# A nanobody at the helical face of a DUF413 protein

The target is a DUF413 domain-containing protein from Zooshikella, possibly a single domain of it. Its site is mostly helical and mixes hydrophobic side chains with polar and charged ones.

Target sequence: MSTATLSQSFNTVKRFFDDVHFPYGFQRSGFFSIRESNTLTSIGDALKALSEGSREPQSDEETNFVRVVRGEAAPSTFVEKTWMKYLNKINMEDAYTAVYFDED

Starting nanobody: EVQLVESGGGLVQPGGSLRLSCAASGGTFIAYVIGWFRQAPGKEREFVAAIGWSDGDTAYADSVKGRFTISADNSKNTAYLQMNSLKPEDTAVYYCAKIFLGKKADWGQGTLVTVSS

Predicted complex (target, then binder):
């Protein structure tokens, strides 16, 4: 039995925002449902850290999430599907400006 | 570490076709957008096409719409750029890059495409 019931997966102290891609918030963008927007806001900081590798997974849910982001498993949970939807959207928008990422 | 290797460049006549490949090692594309970019001599690197591998969404520069097609093959960890109806102005070094969370793009060494008679 995992210890997941004693500690909440995706714990974070900060709400998550992305004013660059969503200056009026996730919900008002028209791309995310209320539930998706709440998920991103409440745990997106943890999801980002896990995706970047700056936070190590500490539960089965987090470990599976990292596998999904790495392409080792298909997204299956609501959290995983929501995050993959967010990533695809912002990374596609950033593709148009990628040539400028290396500004001196 | 994900490494990207471009291939498939070469010399081709105007109106011809060429398929470029962007192979990833050490990871997969599912969490990234893979983009193709090009740089002609004396010009700035410019966006050509991108694909969101998990949802299949694509984007193209206006100059290549209708002529170029980007695709991905999960089983080979490879993205492709099919270039049809090639013109001399498509001559450039073509680069692929991964796009992830605003991180600095990891550029490969590029593959030269020359379109001339």
């Amino acid at each position: 039995m995992s210890t997941a019931t004693l500690s909440q997966s995706f714990n974070t102290v900060k709400r998550f925002f992305d004013d660059v891609h969503f200056p009026y918030g996730f919900q008002r963008s028209g791309f995310f449902s209320i539930r998706e927007s709440n998920t991103l806001t409440s745990i997106g900081d943890a999801l980002k850290a896990l995706s970047e590798g700056s936070r190590e997974p500490q539960s089965d849910e987090e470990t599976n999430f990292v596998r999904v982001v790495r392409g080792e498993a298909a997204p299956s949970t609501f959290v995983e599907k929501t995050w993959m939807k967010y990533l695809n959207k912002i990374n596609m928008e950033d593709a148009y400006t990628a040539v400028y990422f290396d500004e001196d | 570490e994900v490494q990207l290797v471009e291939s498939g460049g070469g010399l081709v006549q105007p109106g011809g076709s060429l398929r470029l490949s962007c192979a990833a090692s050490g990871g997969t594309f599912i969490a990234y957008v893979i983009g193709w970019f090009r740089q002609a001599p004396g010009k700035e690197r410019e966006f050509v096409a991108a694909i969101g591998w998990s949802d299949g969404d694509t984007a193209y520069a206006d100059s290549v719409k209708g002529r170029f097609t980007i695709s991905a093959d999960n089983s080979k960890n490879t993205a492709y750029l099919q270039m049809n109806s090639l013109k001399p102005e498509d001559t450039a070094v073509y680069y692929c890059a991964k796009i992830f969370l605003g991180k600095k793009a990891d550029w490969g060494q590029g593959t030269l495409v020359t379109v001339s008679s």

Numbering is sequential along each chain, rather than by an antibody scheme. All structures and changes in binding described here are computed, and none is measured.

Initially, the nanobody's CDR1 lies by target V69 and G71, CDR2 by N88, and CDR3 by L87 and N91, while its framework covers target A95, Y96, A98 and V99. Each candidate makes replacements in the incumbent, the best design so far, and is compared with it.

## 1. Positions 32 and 103

With Y to R at position 32 and K to R at position 103, predicted binding is weaker. Both old residues only graze the target. Binder R32 hydrogen-bonds to the backbone of target V69, and R103 forms a salt bridge with target D94. However, the nanobody shifts, losing contacts with target V69 and N88, which may outweigh the new bonds. The starting design stays.

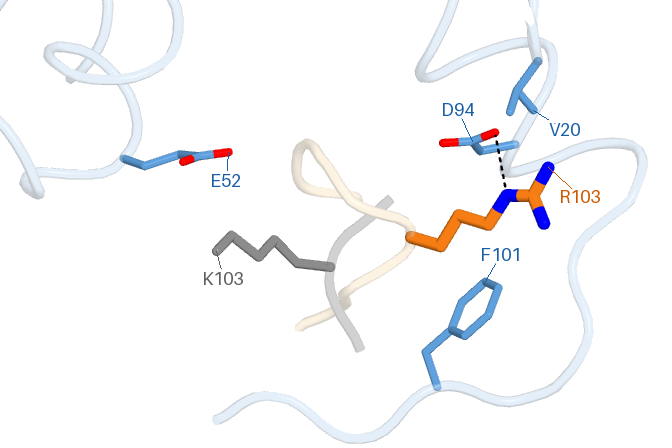
K to R at position 103, with the old side chain gray, the new one orange, and target E52, D94 and F101 blue. The close-ups each come from a single predicted structure, whose polar contacts are dashed; only those that persist from model to model count as bonds in the text.

## 2. Positions 55 and 104

D to F at position 55 and K to E at position 104 leave predicted binding about the same. The new ring extends position 55's contact from target N88 to M84 and K85, while position 104 stays peripheral. The hydrogen bond to N88 passes from binder S54 to D57. Gains and losses seem to balance, and neither replacement is kept.

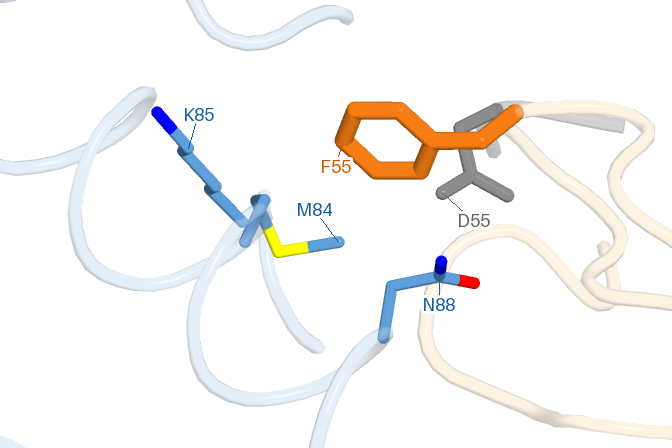
D to F at position 55, with target M84, K85 and N88.

## 3. Positions 54 and 103

A candidate with S to Q at position 54 and K to R at position 103 is expected to be a weaker binder. The longer glutamine rests on target M84 but gives up serine's hydrogen bond to N88. The arginine makes little contact to compensate, and packing on target V69, D94 and V99 diminishes. Both are dropped.

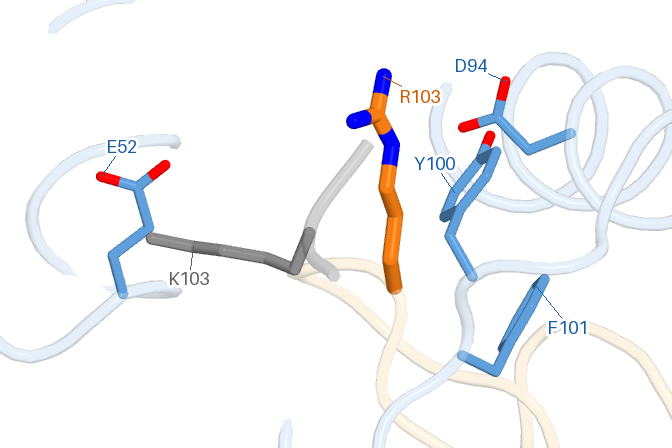
K to R at position 103, with target E52, D94 and F101.

## 4. Positions 30, 31, 57 and 99

This candidate combines I to Q at position 30, A to L at 31, D to N at 57 and I to E at 99. Predicted binding is much weaker, and no reliable complex emerges. Binder A31 originally sits against target V69, and I99 against N91, D94 and A95. Crowding at the first site or like charges at the second could be responsible. The incumbent stands.

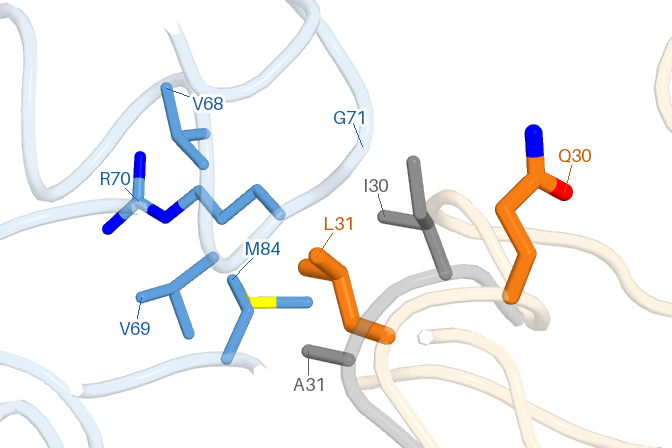
A to L at position 31 and I to Q at 30, overlaid on the earlier pose by target V69, R70 and M84.

## 5. Positions 30 and 57

With I to G at position 30 and D to E at position 57, predicted binding is much stronger. Position 30 only brushes the target around V69 and R70, before and after, and position 57 stays marginal beside target M92. Binder A31 moves its packing from target V69 to L87. These contacts hardly explain the gain, though glycine may let CDR1 settle more comfortably. This candidate becomes the incumbent.

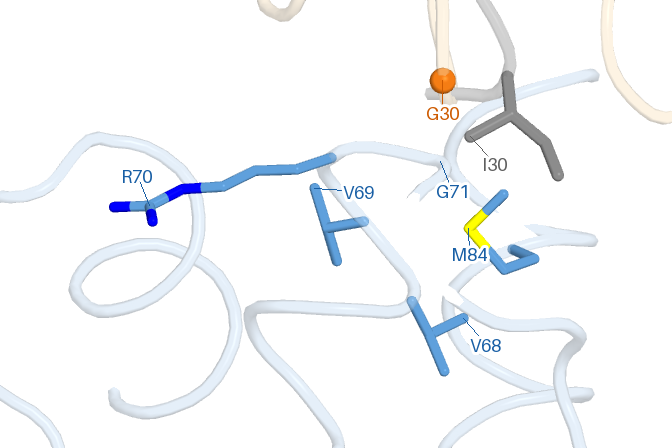
I to G at position 30, with target V69, R70 and G71.

## 6. Positions 30, 54, 57 and 99

The replacements are G to A at position 30, S to F at 54, E to D at 57 and I to L at 99. The result is expected to be a weaker binder. Binder F54 spreads over target P75, K81, M84 and K85, and D57 forms a salt bridge with target K89. Meanwhile, binder A31 loses a backbone hydrogen bond with target V69, and CDR3 loses packing on target S51 and E52. The new contacts apparently cannot repay these losses, so nothing is kept.

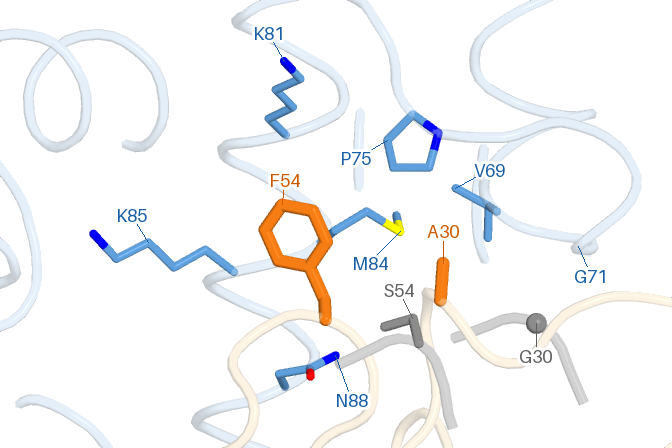
S to F at position 54 and G to A at 30, with target P75, M84 and N88.

## 7. Positions 99 and 101

Predicted binding after I to F at position 99 and L to F at position 101 is much weaker. Binder F99 trades target N91 and D94 for A98. Binder F101 keeps its backbone bond to target N91 but trades E52 for I90. A ring may fit poorly where leucine lies, although the pair cannot be separated here. The incumbent remains.

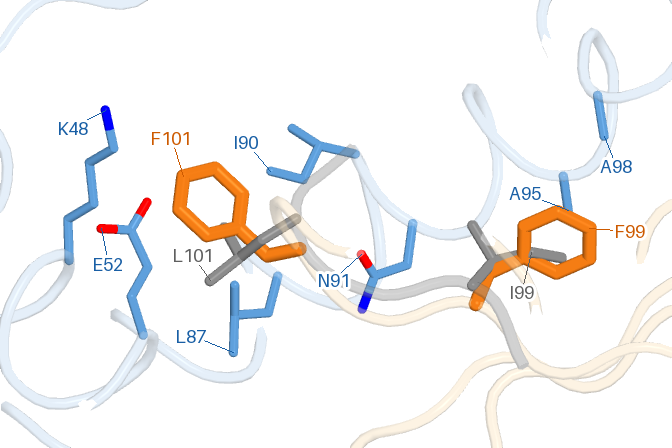
L to F at position 101 and I to F at 99, with target K48, L87, N91 and A95.

## 8. Positions 30 and 54

G to I at position 30 and S to L at position 54 make predicted binding weaker. The isoleucine meets target G71, while the leucine meets M84 and cannot supply serine's side-chain hydrogen bond to N88. Binder A31 returns to packing on target V69 and loses its backbone bond to N91, suggesting that added bulk displaces CDR1. Neither replacement survives.

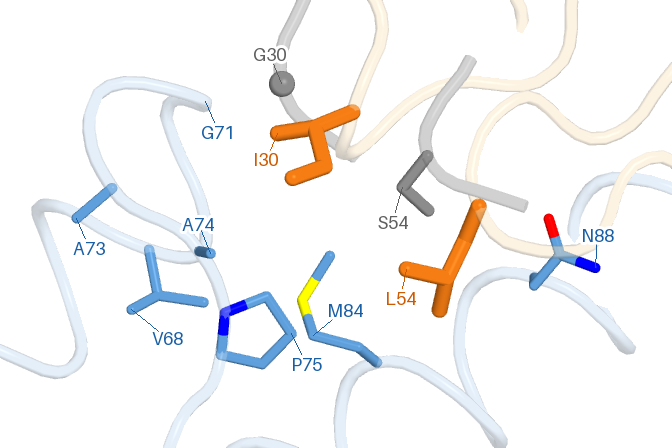
G to I at position 30 and S to L at 54, with target G71, M84 and N88.

## 9. Positions 29 and 99

With F to S at position 29 and I to F at position 99, the nanobody is expected to be a stronger binder. Position 29 goes from no steady contact to grazing target R70, and neighboring G30 gains a backbone hydrogen bond with that residue. Binder F99 covers target D94, A95 and A98, where the small alanines plausibly leave room for a ring. This casts suspicion on the position 101 replacement in candidate 7, although position 29 also differs. Both replacements enter the incumbent.

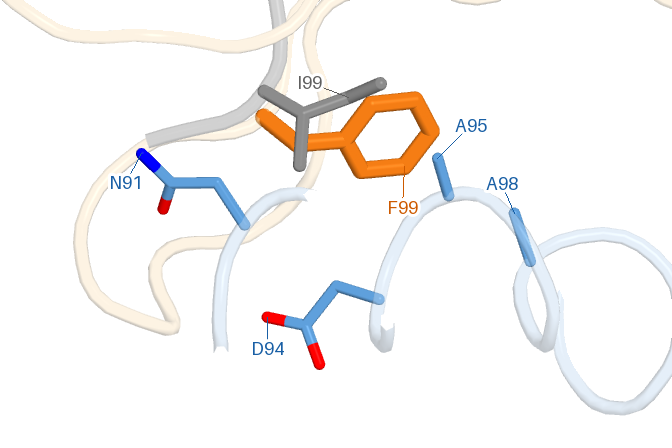
I to F at position 99, with target D94, A95 and A98.

## 10. Positions 52 and 54

G to S at position 52 and S to G at position 54 leave predicted binding essentially unchanged. Position 52, previously just grazing target M92, takes over the hydrogen bond to N88 that position 54 surrenders. One hydroxyl seems to stand in for the other, and the incumbent is retained.

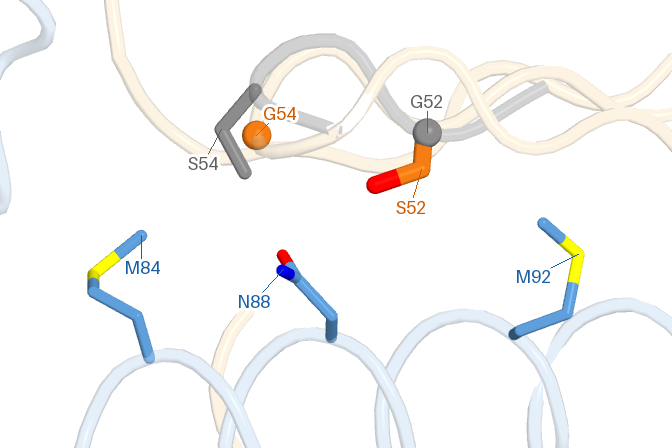
S to G at position 54 and G to S at 52, with target M84, N88 and M92.

## 11. Positions 30, 54, 102 and 103

This candidate carries G to S at position 30, S to V at 54, G to L at 102 and K to R at 103. It is expected to be a much weaker binder, with no dependable pose. The original residues bond to target R70 and N88 and lie near D94 and E52. Losing two glycines may strain the loops, but no single cause can be identified. All four are discarded.

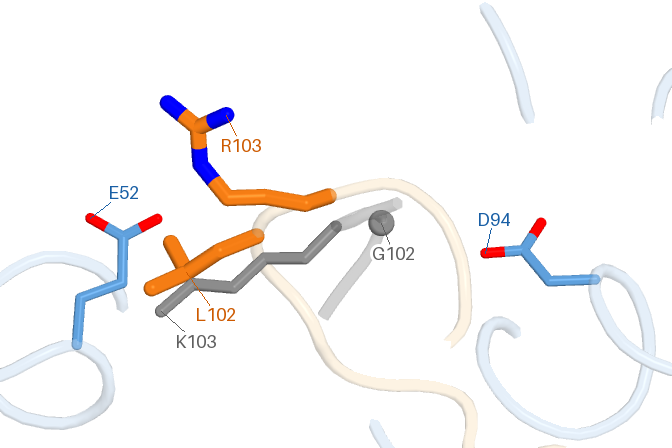
G to L at position 102 and K to R at 103, overlaid on the earlier pose by target E52 and D94.

## 12. Positions 29, 52, 54 and 101

With S to Y at position 29, G to R at 52, S to N at 54 and L to K at 101, predicted binding is much weaker. The complex is too uncertain to read. In the incumbent, L101 packs against target K48, E52, W83 and L87, so a lysine could bring charge into a partly hydrophobic pocket. The other replacements may also contribute, and none is kept.

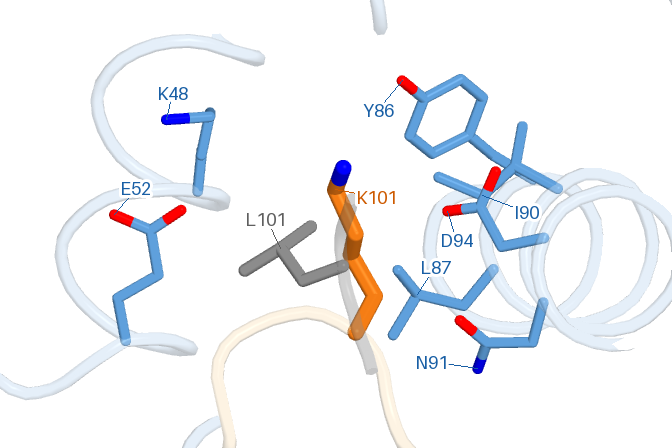
L to K at position 101, with target K48, E52 and L87.

## 13. Positions 30 and 99

G to I at position 30 and F to I at position 99 restore two starting residues, and predicted binding is much weaker. Position 30 loses its bond to target R70, and position 99 leaves D94 and A98 for N91 and F101. The nanobody shifts, and its A31 loses backbone bonds to target V69 and N91, a likely cost. The incumbent holds.

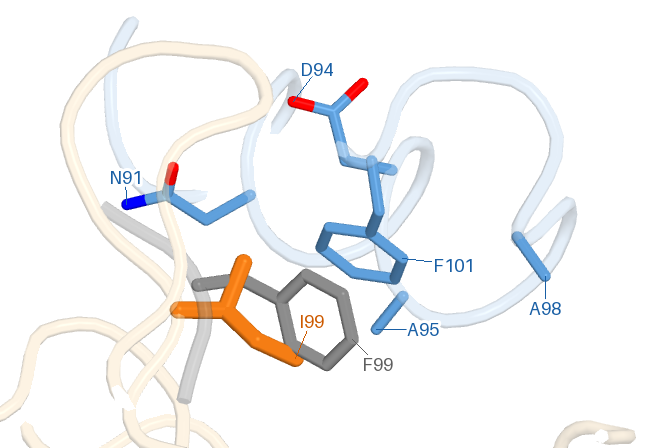
F to I at position 99, with target N91, A95 and A98.

## 14. Positions 51 and 52

A nanobody with I to F at position 51 and G to D at position 52 is expected to be a much weaker binder. Both positions previously just skim target M92. Binder F51 still does, while D52 hydrogen-bonds to target N88 and pairs with K89. Yet the pose moves, and CDR1 loses backbone bonds to target V69, R70 and N91, which probably matter more. The pair is rejected.

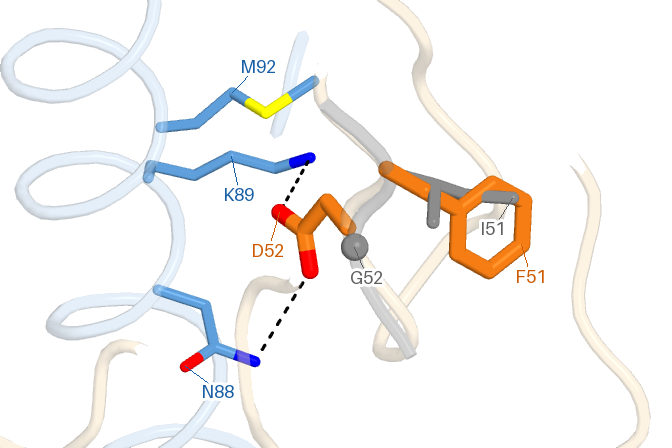
G to D at position 52 and I to F at 51, with the old binder overlaid on the new pose by target N88, K89 and M92.

## 15. Positions 29, 31, 53 and 102

Here the replacements are S to L at position 29, A to L at 31, W to F at 53 and G to S at 102. Predicted binding is weaker. Binder L31 packs on target V69 and R70 but lacks alanine's backbone bonds to V69 and N91, suggesting that leucine holds the loop away. The other three make little or no contact. Binder K103 gains a salt bridge with target D94, but the incumbent stays.

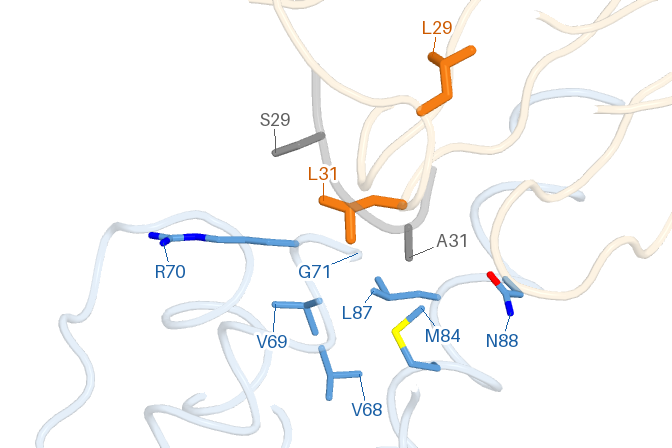
A to L at position 31 and S to L at 29, with target V69, R70 and M84.

## 16. Positions 29, 30, 99 and 102

S to F at position 29, G to I at 30, F to I at 99 and G to S at 102 give much weaker predicted binding. Binder S102 gains hydrogen bonds to target D94, while I99 no longer reaches A98. Binder I30 packs on target R70 and G71, but CDR1's backbone bonds to V69 and R70 disappear. Side-chain packing again seems a poor substitute, and nothing is carried forward.

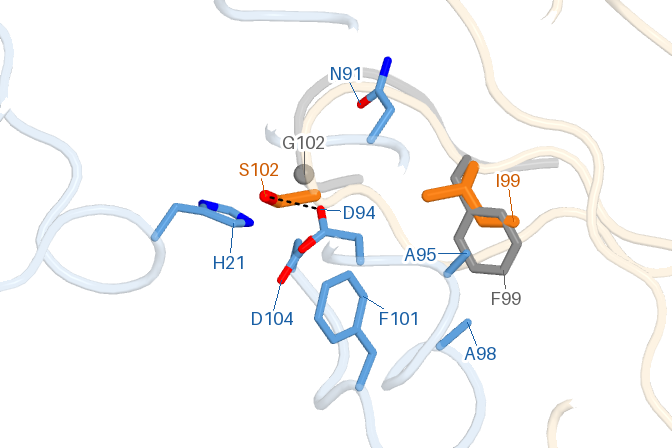
F to I at position 99 and G to S at 102, with target D94, A95 and A98.

## 17. Positions 52, 53, 54 and 57

This candidate has G to S at position 52, W to F at 53, S to G at 54 and E to D at 57. It is expected to be a stronger binder. Position 54 gives up its hydrogen bond to target N88, and none of the four makes a firm contact, so contacts do not explain the gain. Comparison with candidate 10 points to position 53 or 57, perhaps acting through loop shape. All four are kept.

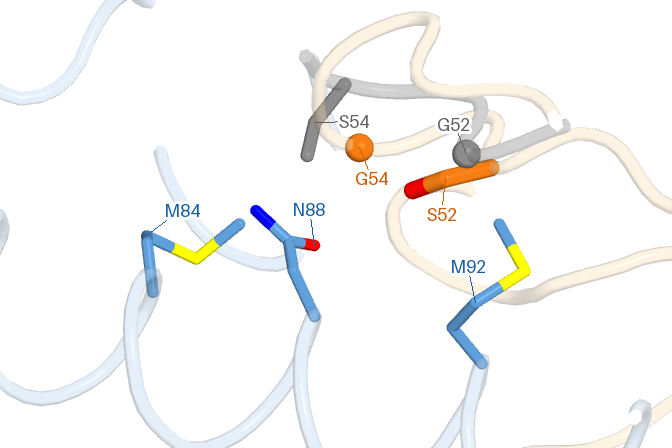
S to G at position 54 and G to S at 52, with target M84, N88 and M92.

## The resulting design

Candidate 17 is the best overall, with a confidently modelled interface and much stronger predicted binding than the start. It differs by S29, G30, S52, F53, G54 and F99, with position 57 back at aspartate.

Final nanobody: EVQLVESGGGLVQPGGSLRLSCAASGGTSGAYVIGWFRQAPGKEREFVAAISFGDGDTAYADSVKGRFTISADNSKNTAYLQMNSLKPEDTAVYYCAKFFLGKKADWGQGTLVTVSS

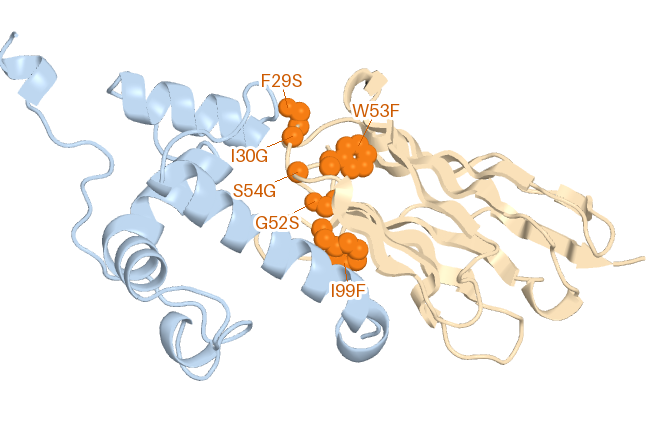
The final complex, with the target pale blue, the nanobody pale orange and side chains that differ from the start as orange spheres.

## What the target asks of a binder

The predictions favor a compact CDR1, with serine at position 29, glycine at 30 and alanine at 31, whose backbone bonds to target V69 and N91. In CDR2, they favor small residues at 52 and 54 and a polar partner for target N88, finally supplied by D55.

Hydrophobic side chains carry most of the remaining modelled interface. Binder F99 covers target D94, A95 and A98, while F100 meets V69 and L87. Binder L101 lies against target W83 and L87 and bonds through its backbone to N91. Binder V33 rests on target N91 and M92, and framework F37 and F47 cover the patch from target A95 to V99.

The predictions argue against bulk at binder positions 30, 31 and 54, charge at 99, and charge or a ring at 101, although these replacements always appear alongside others. They also disfavor gaining salt bridges to target K89 or D94 at the expense of CDR1's close fit.